The nanobody in this walk-through covers a patch of strands and loops on its target, a bacterial phage-related protein. One part of the patch offers valine, proline and threonine for packing, while another is rich in positively charged lysine and arginine. All structures and outcomes described here are computed predictions, and none has been measured in an experiment.

Target sequence: MYEHKSPDDLRNFPEEARRVAGFELRAIQNGVEPRDWKVMPTIGSGVKEIRIHVLGEWRVIYVAKLSDAVYVLHSFQKKGAKTNKNDIELARTRLQQIGGNL

Starting nanobody: QVQLQESGGGLVQAGGSLRLSCTVSGRISSYAFMGWFRQAAGKGREFVAAMGWSGDRPYHTDSVKGRFTISKDSAKNTMYLQMNSLKPEDTAVYYCAHMDGGGSITDEEEYDNWGQGTQVTVSS

Predicted structure:
Amino acid sequence: MYEHKSPDDLRNFPEEARRVAGFELRAIQNGVEPRDWKVMPTIGSGVKEIRIHVLGEWRVIYVAKLSDAVYVLHSFQKKGAKTNKNDIELARTRLQQIGGNL
Amino acid sequence: QVQLQESGGGLVQAGGSLRLSCTVSGRISSYAFMGWFRQAAGKGREFVAAMGWSGDRPYHTDSVKGRFTISKDSAKNTMYLQMNSLKPEDTAVYYCAHMDGGGSITDEEEYDNWGQGTQVTVSS
């Protein structure tokens, strides 16, 4: 089963940043790694972040399941050097909501 | 509050081994991550390895994969970096670090506490 879920918080990105996020998510669906990404084991197994540097610093936290489904857990602006704890906790909560066995 | 102390550095010939230790004092949540970074002279600090404080989810940077192993002794609040097949390129000051929140384990800015560092020198 193929599925792509995008929470409402992507709507808060500037248009150019959202276009880059969409491009990278489509690349992931086709088995291509984003150009700038990092592992996020602090959220859960298989969780990664896409880093977007257009009109600010933007992050898209996602997990790719076995069936090529890509789940966007949270999207936010990185405003400081350290990631905000609330953004991490929201991503963790959403991972649990999709039934992740971590 | 959380304090970290590295030990085990020294001079070793290429091909040799060292085990670094990071002794942790203070309270550490089960969600915390511990990492090892290194800094060669004149260069920035780079990620080496990290793992969850619960002893799970080890990650190693590609250049050390297969040679270095991060591990933990929960009875002694000590994290280790076993370093085998050492190369002159591994010469650096090694730091252990602690992250209580979340974020990317490879970004030094995400880590809350740092040790003082221990020198590893690998001679050819």

Residues are numbered sequentially along each chain, without an antibody numbering scheme. At the start, the binder's Phe33 (CDR1), Tyr59 (CDR2) and Ile105 (CDR3) gather around target Pro41. In CDR3, Asp107, Glu110 and Asp112 form salt bridges with target Arg51, Lys78 and Lys82, respectively. Each step alters the current lead, meaning the best design so far, and is compared with it. All substitutions are in the binder.

## Step 1: E110Q

E110Q brings a predicted loss, and the starting design remains the current lead. Besides pairing with target Lys78, binder Glu110 packs against and hydrogen bonds with target Lys82 and Thr83. Glutamine has a similar shape but no charge, and the variant cannot be placed reliably on the target, suggesting that the charge matters.

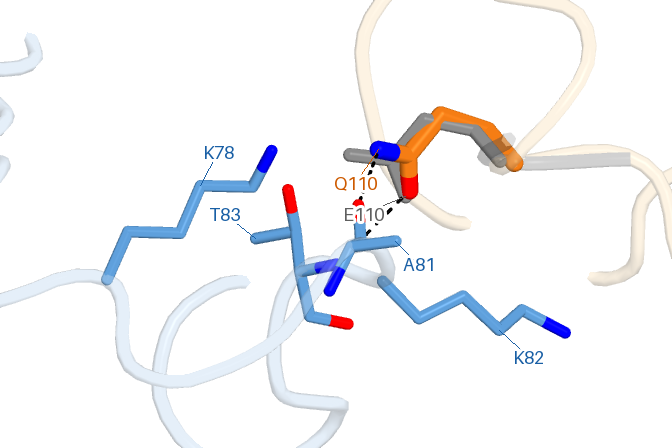
E110Q is shown with the old side chain in gray, the new one in orange, and target Lys78, Ala81, Lys82 and Thr83 in blue. Only one of the repeated predictions is pictured each time, with dashes for its possible hydrogen bonds; a bond that most other predictions lack is treated as absent in the text.

## Step 2: G103L

G103L is far inferior by the score and is dropped. Binder Gly103, in CDR3, makes a backbone hydrogen bond to target Thr42, whereas leucine leaves the binding arrangement uncertain. Glycine allows close approach and unusual backbone angles, either of which a side chain could prevent.

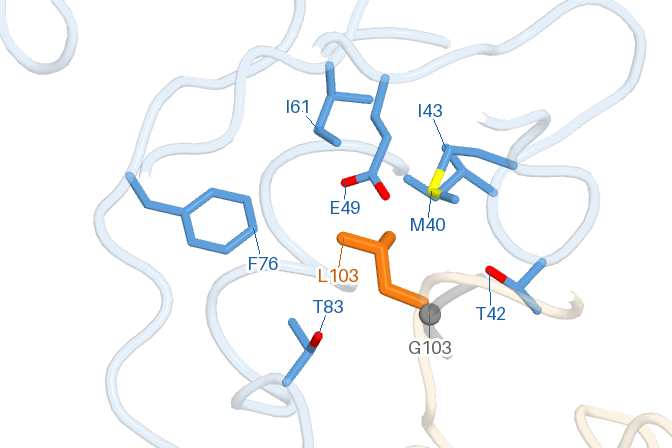
G103L is shown among target Met40, Thr42, Ile43 and Glu49.

## Step 3: F33M+I105Y+E110A

Together, F33M+I105Y+E110A produce a large predicted loss, and none is kept. In the current lead, Phe33 rests against target Pro41 and Thr42, Ile105 against Val39 and Pro41, and Glu110 holds the target's Lys78 to Thr83 loop. The variant changes packing and charge at once and yields no trustworthy complex, so no single substitution can be blamed.

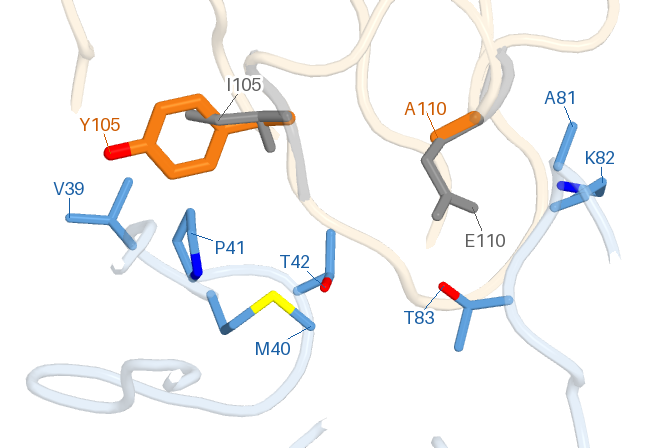
E110A and I105Y, with the variant laid onto the earlier design's pose, appear beside target Val39, Pro41, Lys82 and Thr83.

## Step 4: G103Y

A large predicted loss follows G103Y, so glycine stays. Binder Gly103 hydrogen bonds to target Thr42, but no dependable contacts emerge for tyrosine. An aromatic ring fares much like leucine, which points to limited room.

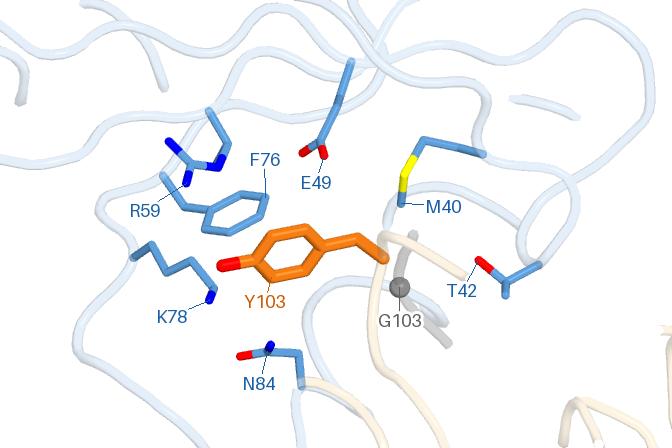
G103Y is shown with target Met40, Thr42, Arg59 and Phe76.

## Step 5: R57Y

R57Y leaves the score about level and is not carried forward. Binder Arg57, in CDR2, only grazes target Pro41 and Ser45, while tyrosine settles against Ser45. The position seems peripheral, and an added contact need not improve a design.

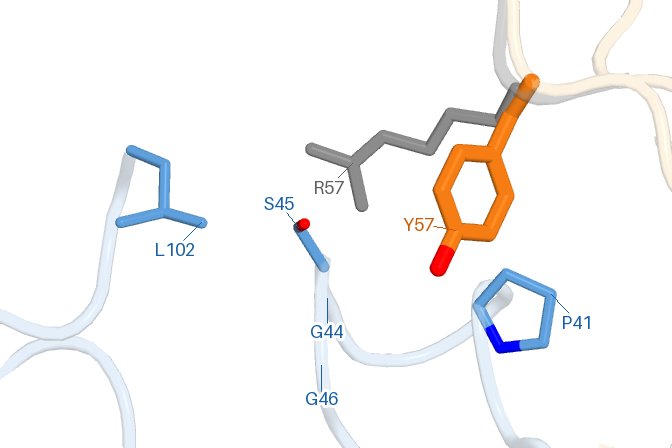
R57Y is shown near target Pro41, Gly44 and Ser45.

## Step 6: E110H

With E110H, the design is far inferior by the score and is set aside. The glutamate that engages target Lys78, Lys82 and Thr83 gives way to a mostly neutral ring, and the binder's placement becomes doubtful. Lost charge is again a likely cause, perhaps compounded by shape.

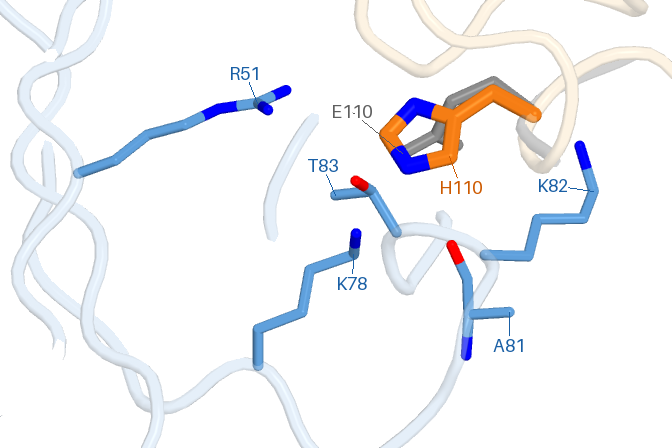
E110H, with the variant laid onto the earlier design's pose, appears beside target Arg51, Lys78, Lys82 and Thr83.

## Step 7: E110D

E110D gives a predicted gain and enters the current lead. Binder Asp110 retains the hydrogen bonds and packing with target Thr83, although the Lys78 and Lys82 contacts are absent from this model. Elsewhere, binder Asp100 and Gly102 gain backbone hydrogen bonds to target Lys85. Aspartate keeps the charge on a side chain one carbon shorter, which may let CDR3 sit more favorably.

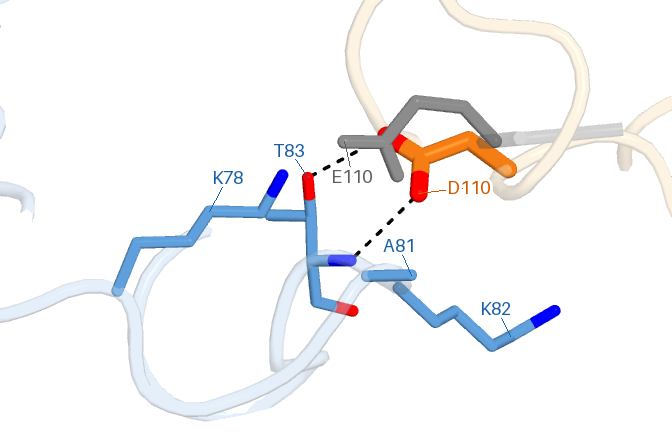
E110D is shown with target Lys78, Ala81, Lys82 and Thr83.

## Step 8: G103L

Made in the Asp110 background, G103L again causes a large predicted loss and is discarded. Replacing the glycine that bonds to target Thr42 once more leaves no credible docking, so the change at binder position 110 has apparently not relaxed this constraint.

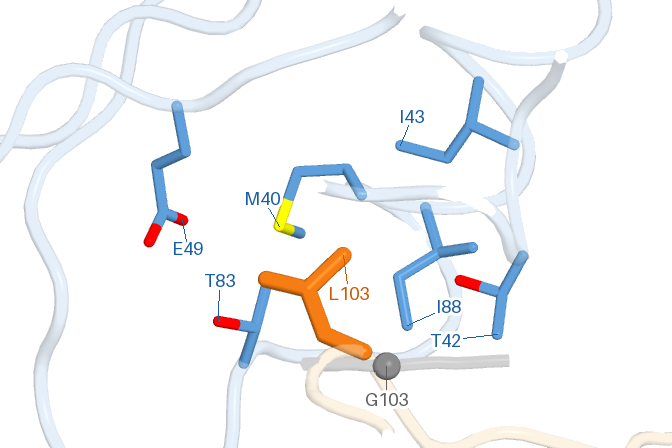
G103L is shown among target Met40, Thr42, Thr83 and Ile88.

## Step 9: M99I

M99I makes no appreciable predicted difference, and methionine stays. Binder Met99, in CDR3, brushes target Thr42, while isoleucine brushes Lys85 instead. Neither hydrophobic side chain appears to carry much of the interface.

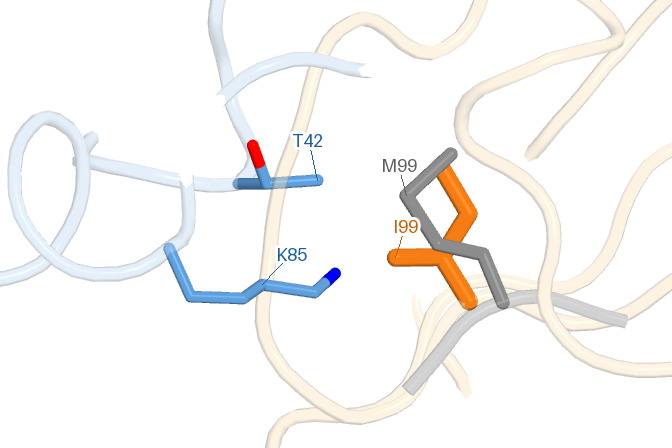
M99I is shown with target Thr42 and Lys85.

## Step 10: D110T

D110T is far inferior by the score, so the current lead stands. Binder Asp110 hydrogen bonds to the backbone and side chain of target Thr83, but the threonine variant has no well-defined position on the target. A neutral hydroxyl on a short, branched side chain seems a poor replacement for a carboxylate.

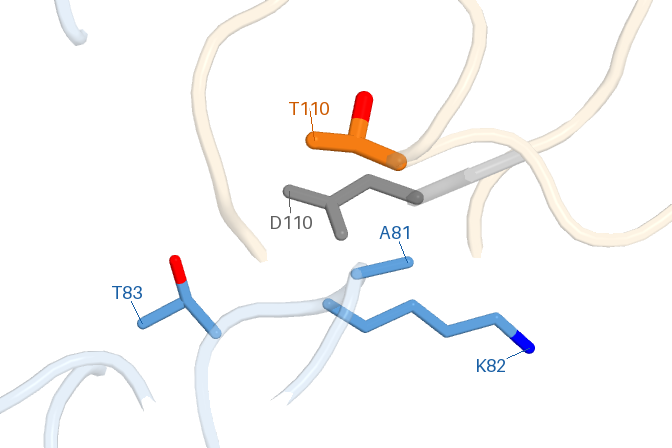
D110T is shown beside target Ala81, Lys82 and Thr83.

## Step 11: Y31I+G55S+G101D

The combination Y31I+G55S+G101D is superior by the score, and all three substitutions are carried forward. Binder positions 31 (CDR1) and 55 (CDR2) make no consistent target contact before or after. In CDR3, Gly101 only skims the target's helical residues Lys85, Ile88 and Arg92, whereas Asp101 forms a salt bridge with Arg92.

There are possible costs: Asp101 lies near the similarly charged target Glu89, and binder Asp100 loses its bond to Lys85. The salt bridge is a plausible source of the gain, but no variant separates these substitutions.

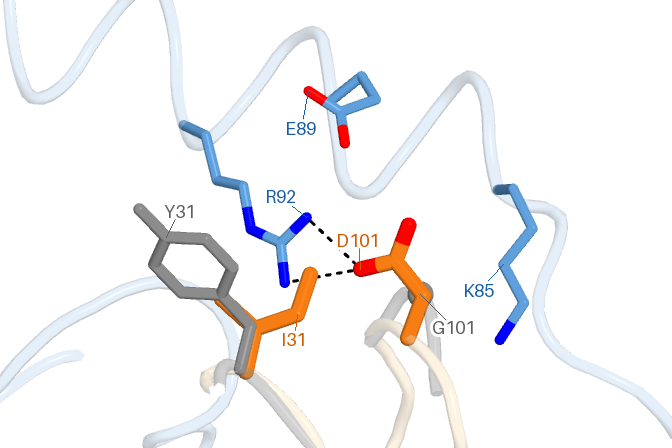
G101D and Y31I are shown with target Lys85, Glu89 and Arg92.

## Step 12: M99I

Repeated in this background, M99I roughly ties with the current lead and is not adopted. Methionine's faint contact with target Thr42 disappears, and isoleucine finds no steady partner. Binder Thr106 now packs against target Lys38, and binder Asp101 is no longer close to target Glu89, but these shifts bring no net predicted benefit.

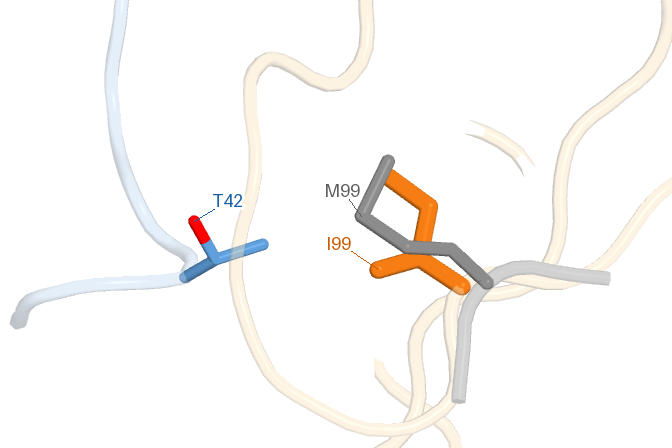
M99I is shown beside target Thr42.

## Step 13: M99T+G103T+D112W

M99T+G103T+D112W results in a large predicted loss and is rejected. Beforehand, binder Met99 lightly touches target Thr42, Gly103 hydrogen bonds to it, and Asp112 pairs with target Lys82. Afterward, the complex is too uncertain to interpret. Earlier steps make the loss of glycine a suspect, though the other substitutions may contribute.

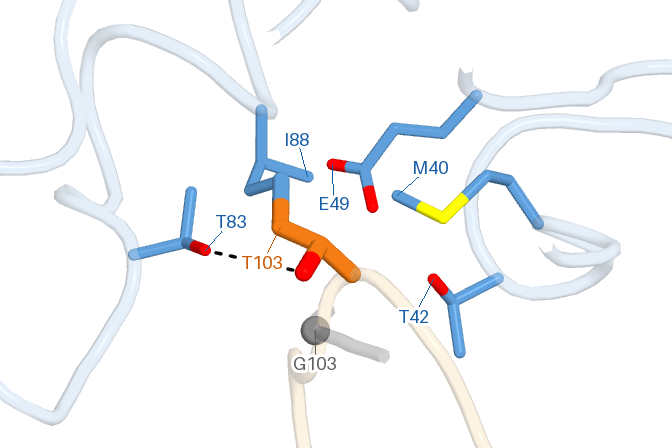
G103T is shown among target Met40, Thr42, Glu49 and Thr83.

## Step 14: T106F

T106F yields a predicted gain and joins the current lead. Binder Thr106, in CDR3, scarcely reaches target Lys38 and Arg51, while phenylalanine lies against the strand residues Lys38 and Val39. Its ring probably suits both valine and the hydrocarbon stem of lysine.

Neighboring contacts also change. Binder Ser104 gains a hydrogen bond to target Glu49, binder Glu109 gains packing and a salt bridge with target Lys78, and binder Ile105 gives up target Val39. The benefit may therefore extend beyond the ring itself.

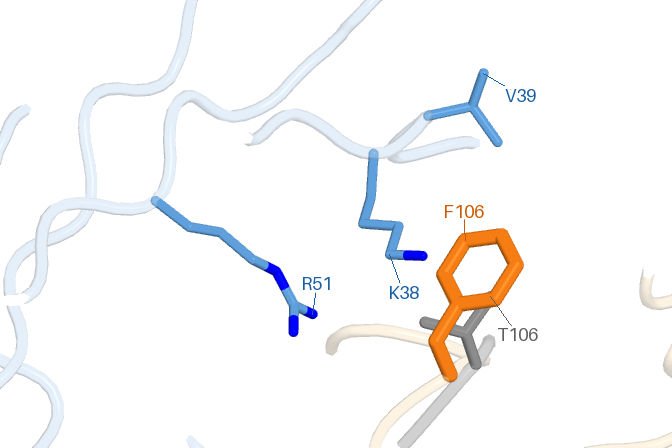
T106F is shown with target Lys38, Val39 and Arg51.

## Step 15: D110N

By the score, D110N is far inferior, and aspartate is retained. In the current lead, Asp110 holds target Thr83 and also has a salt bridge with Lys78 and a backbone hydrogen bond to Lys82. Asparagine keeps only the bond to the Thr83 backbone.

Binder Ser104 also loses target Glu49, and target Lys78 loses its salt bridge with binder Asp107 and its packing with Glu109. A new backbone bond from binder Gly102 to target Thr42 does not compensate. Since asparagine nearly matches aspartate in size, charge is the likeliest explanation.

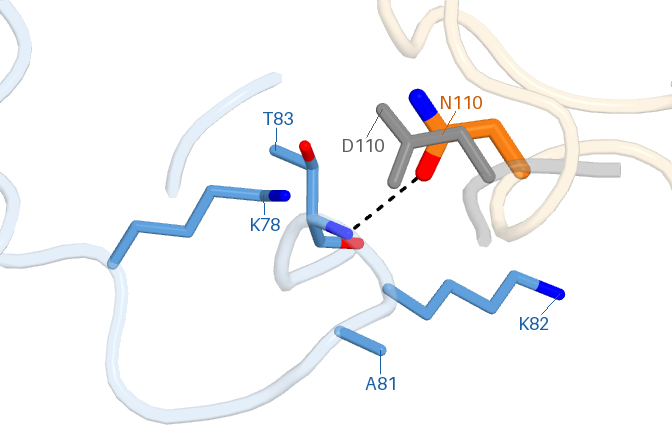
D110N is shown with target Lys78, Ala81, Lys82 and Thr83.

## Step 16: S104W

S104W incurs a large predicted loss and is not kept. Binder Ser104 hydrogen bonds to target Glu49 and Arg51, while the tryptophan variant finds no convincing fit. The bulky ring lacks serine's hydroxyl and probably crowds this polar site.

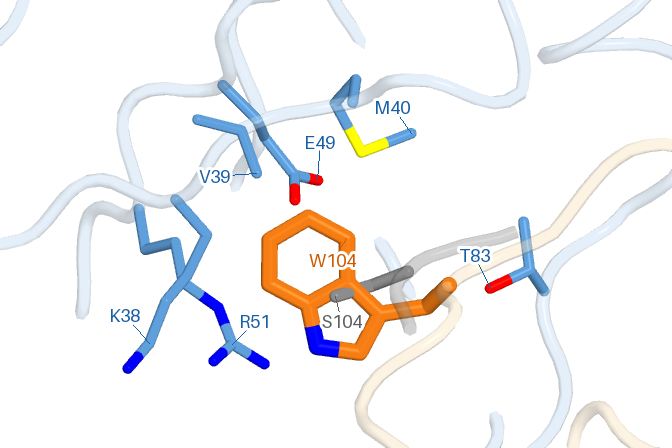
S104W is shown among target Lys38, Met40, Glu49 and Arg51.

## The final design and what the target favors

The best design comes from step 14 and carries Y31I+G55S+G101D+T106F+E110D. It is far superior to the start by the score, and its interface is predicted with confidence.

Final nanobody: QVQLQESGGGLVQAGGSLRLSCTVSGRISSIAFMGWFRQAAGKGREFVAAMGWSSDRPYHTDSVKGRFTISKDSAKNTMYLQMNSLKPEDTAVYYCAHMDDGGSIFDEEDYDNWGQGTQVTVSS

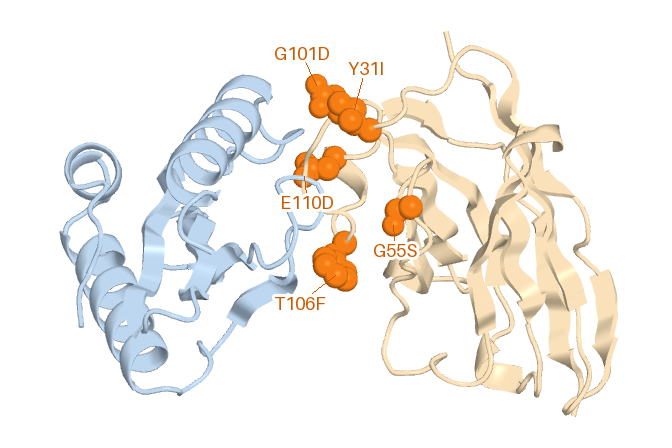
The whole final complex shows the target in pale blue, the binder in pale orange, and side chains that differ from the start as orange spheres.

The predictions favor an acidic CDR3 facing the target's basic residues. The evidence is strongest at binder position 110, beside target Lys78 and Thr83, where aspartate outperforms glutamate. In the final model, binder Asp101 pairs with target Arg92, Asp107 with Arg51 and Lys78, Glu109 with Lys78, and Asp112 with Lys82, although none of these positions is tested alone.

They also favor hydrophobic cover over target Lys38 to Thr42, supplied by binder Phe33, Tyr59, Ile105 and Phe106, with the benefit isolated only for Phe106. Nearby, small residues fare best: glycine at binder position 103 against target Thr42, and serine at 104 against Glu49 and Arg51. The single substitutions tried at binder positions 57 and 99 make little difference. The changes to avoid, by these predictions, are added bulk at 103 or 104 and removal of the negative charge at 110.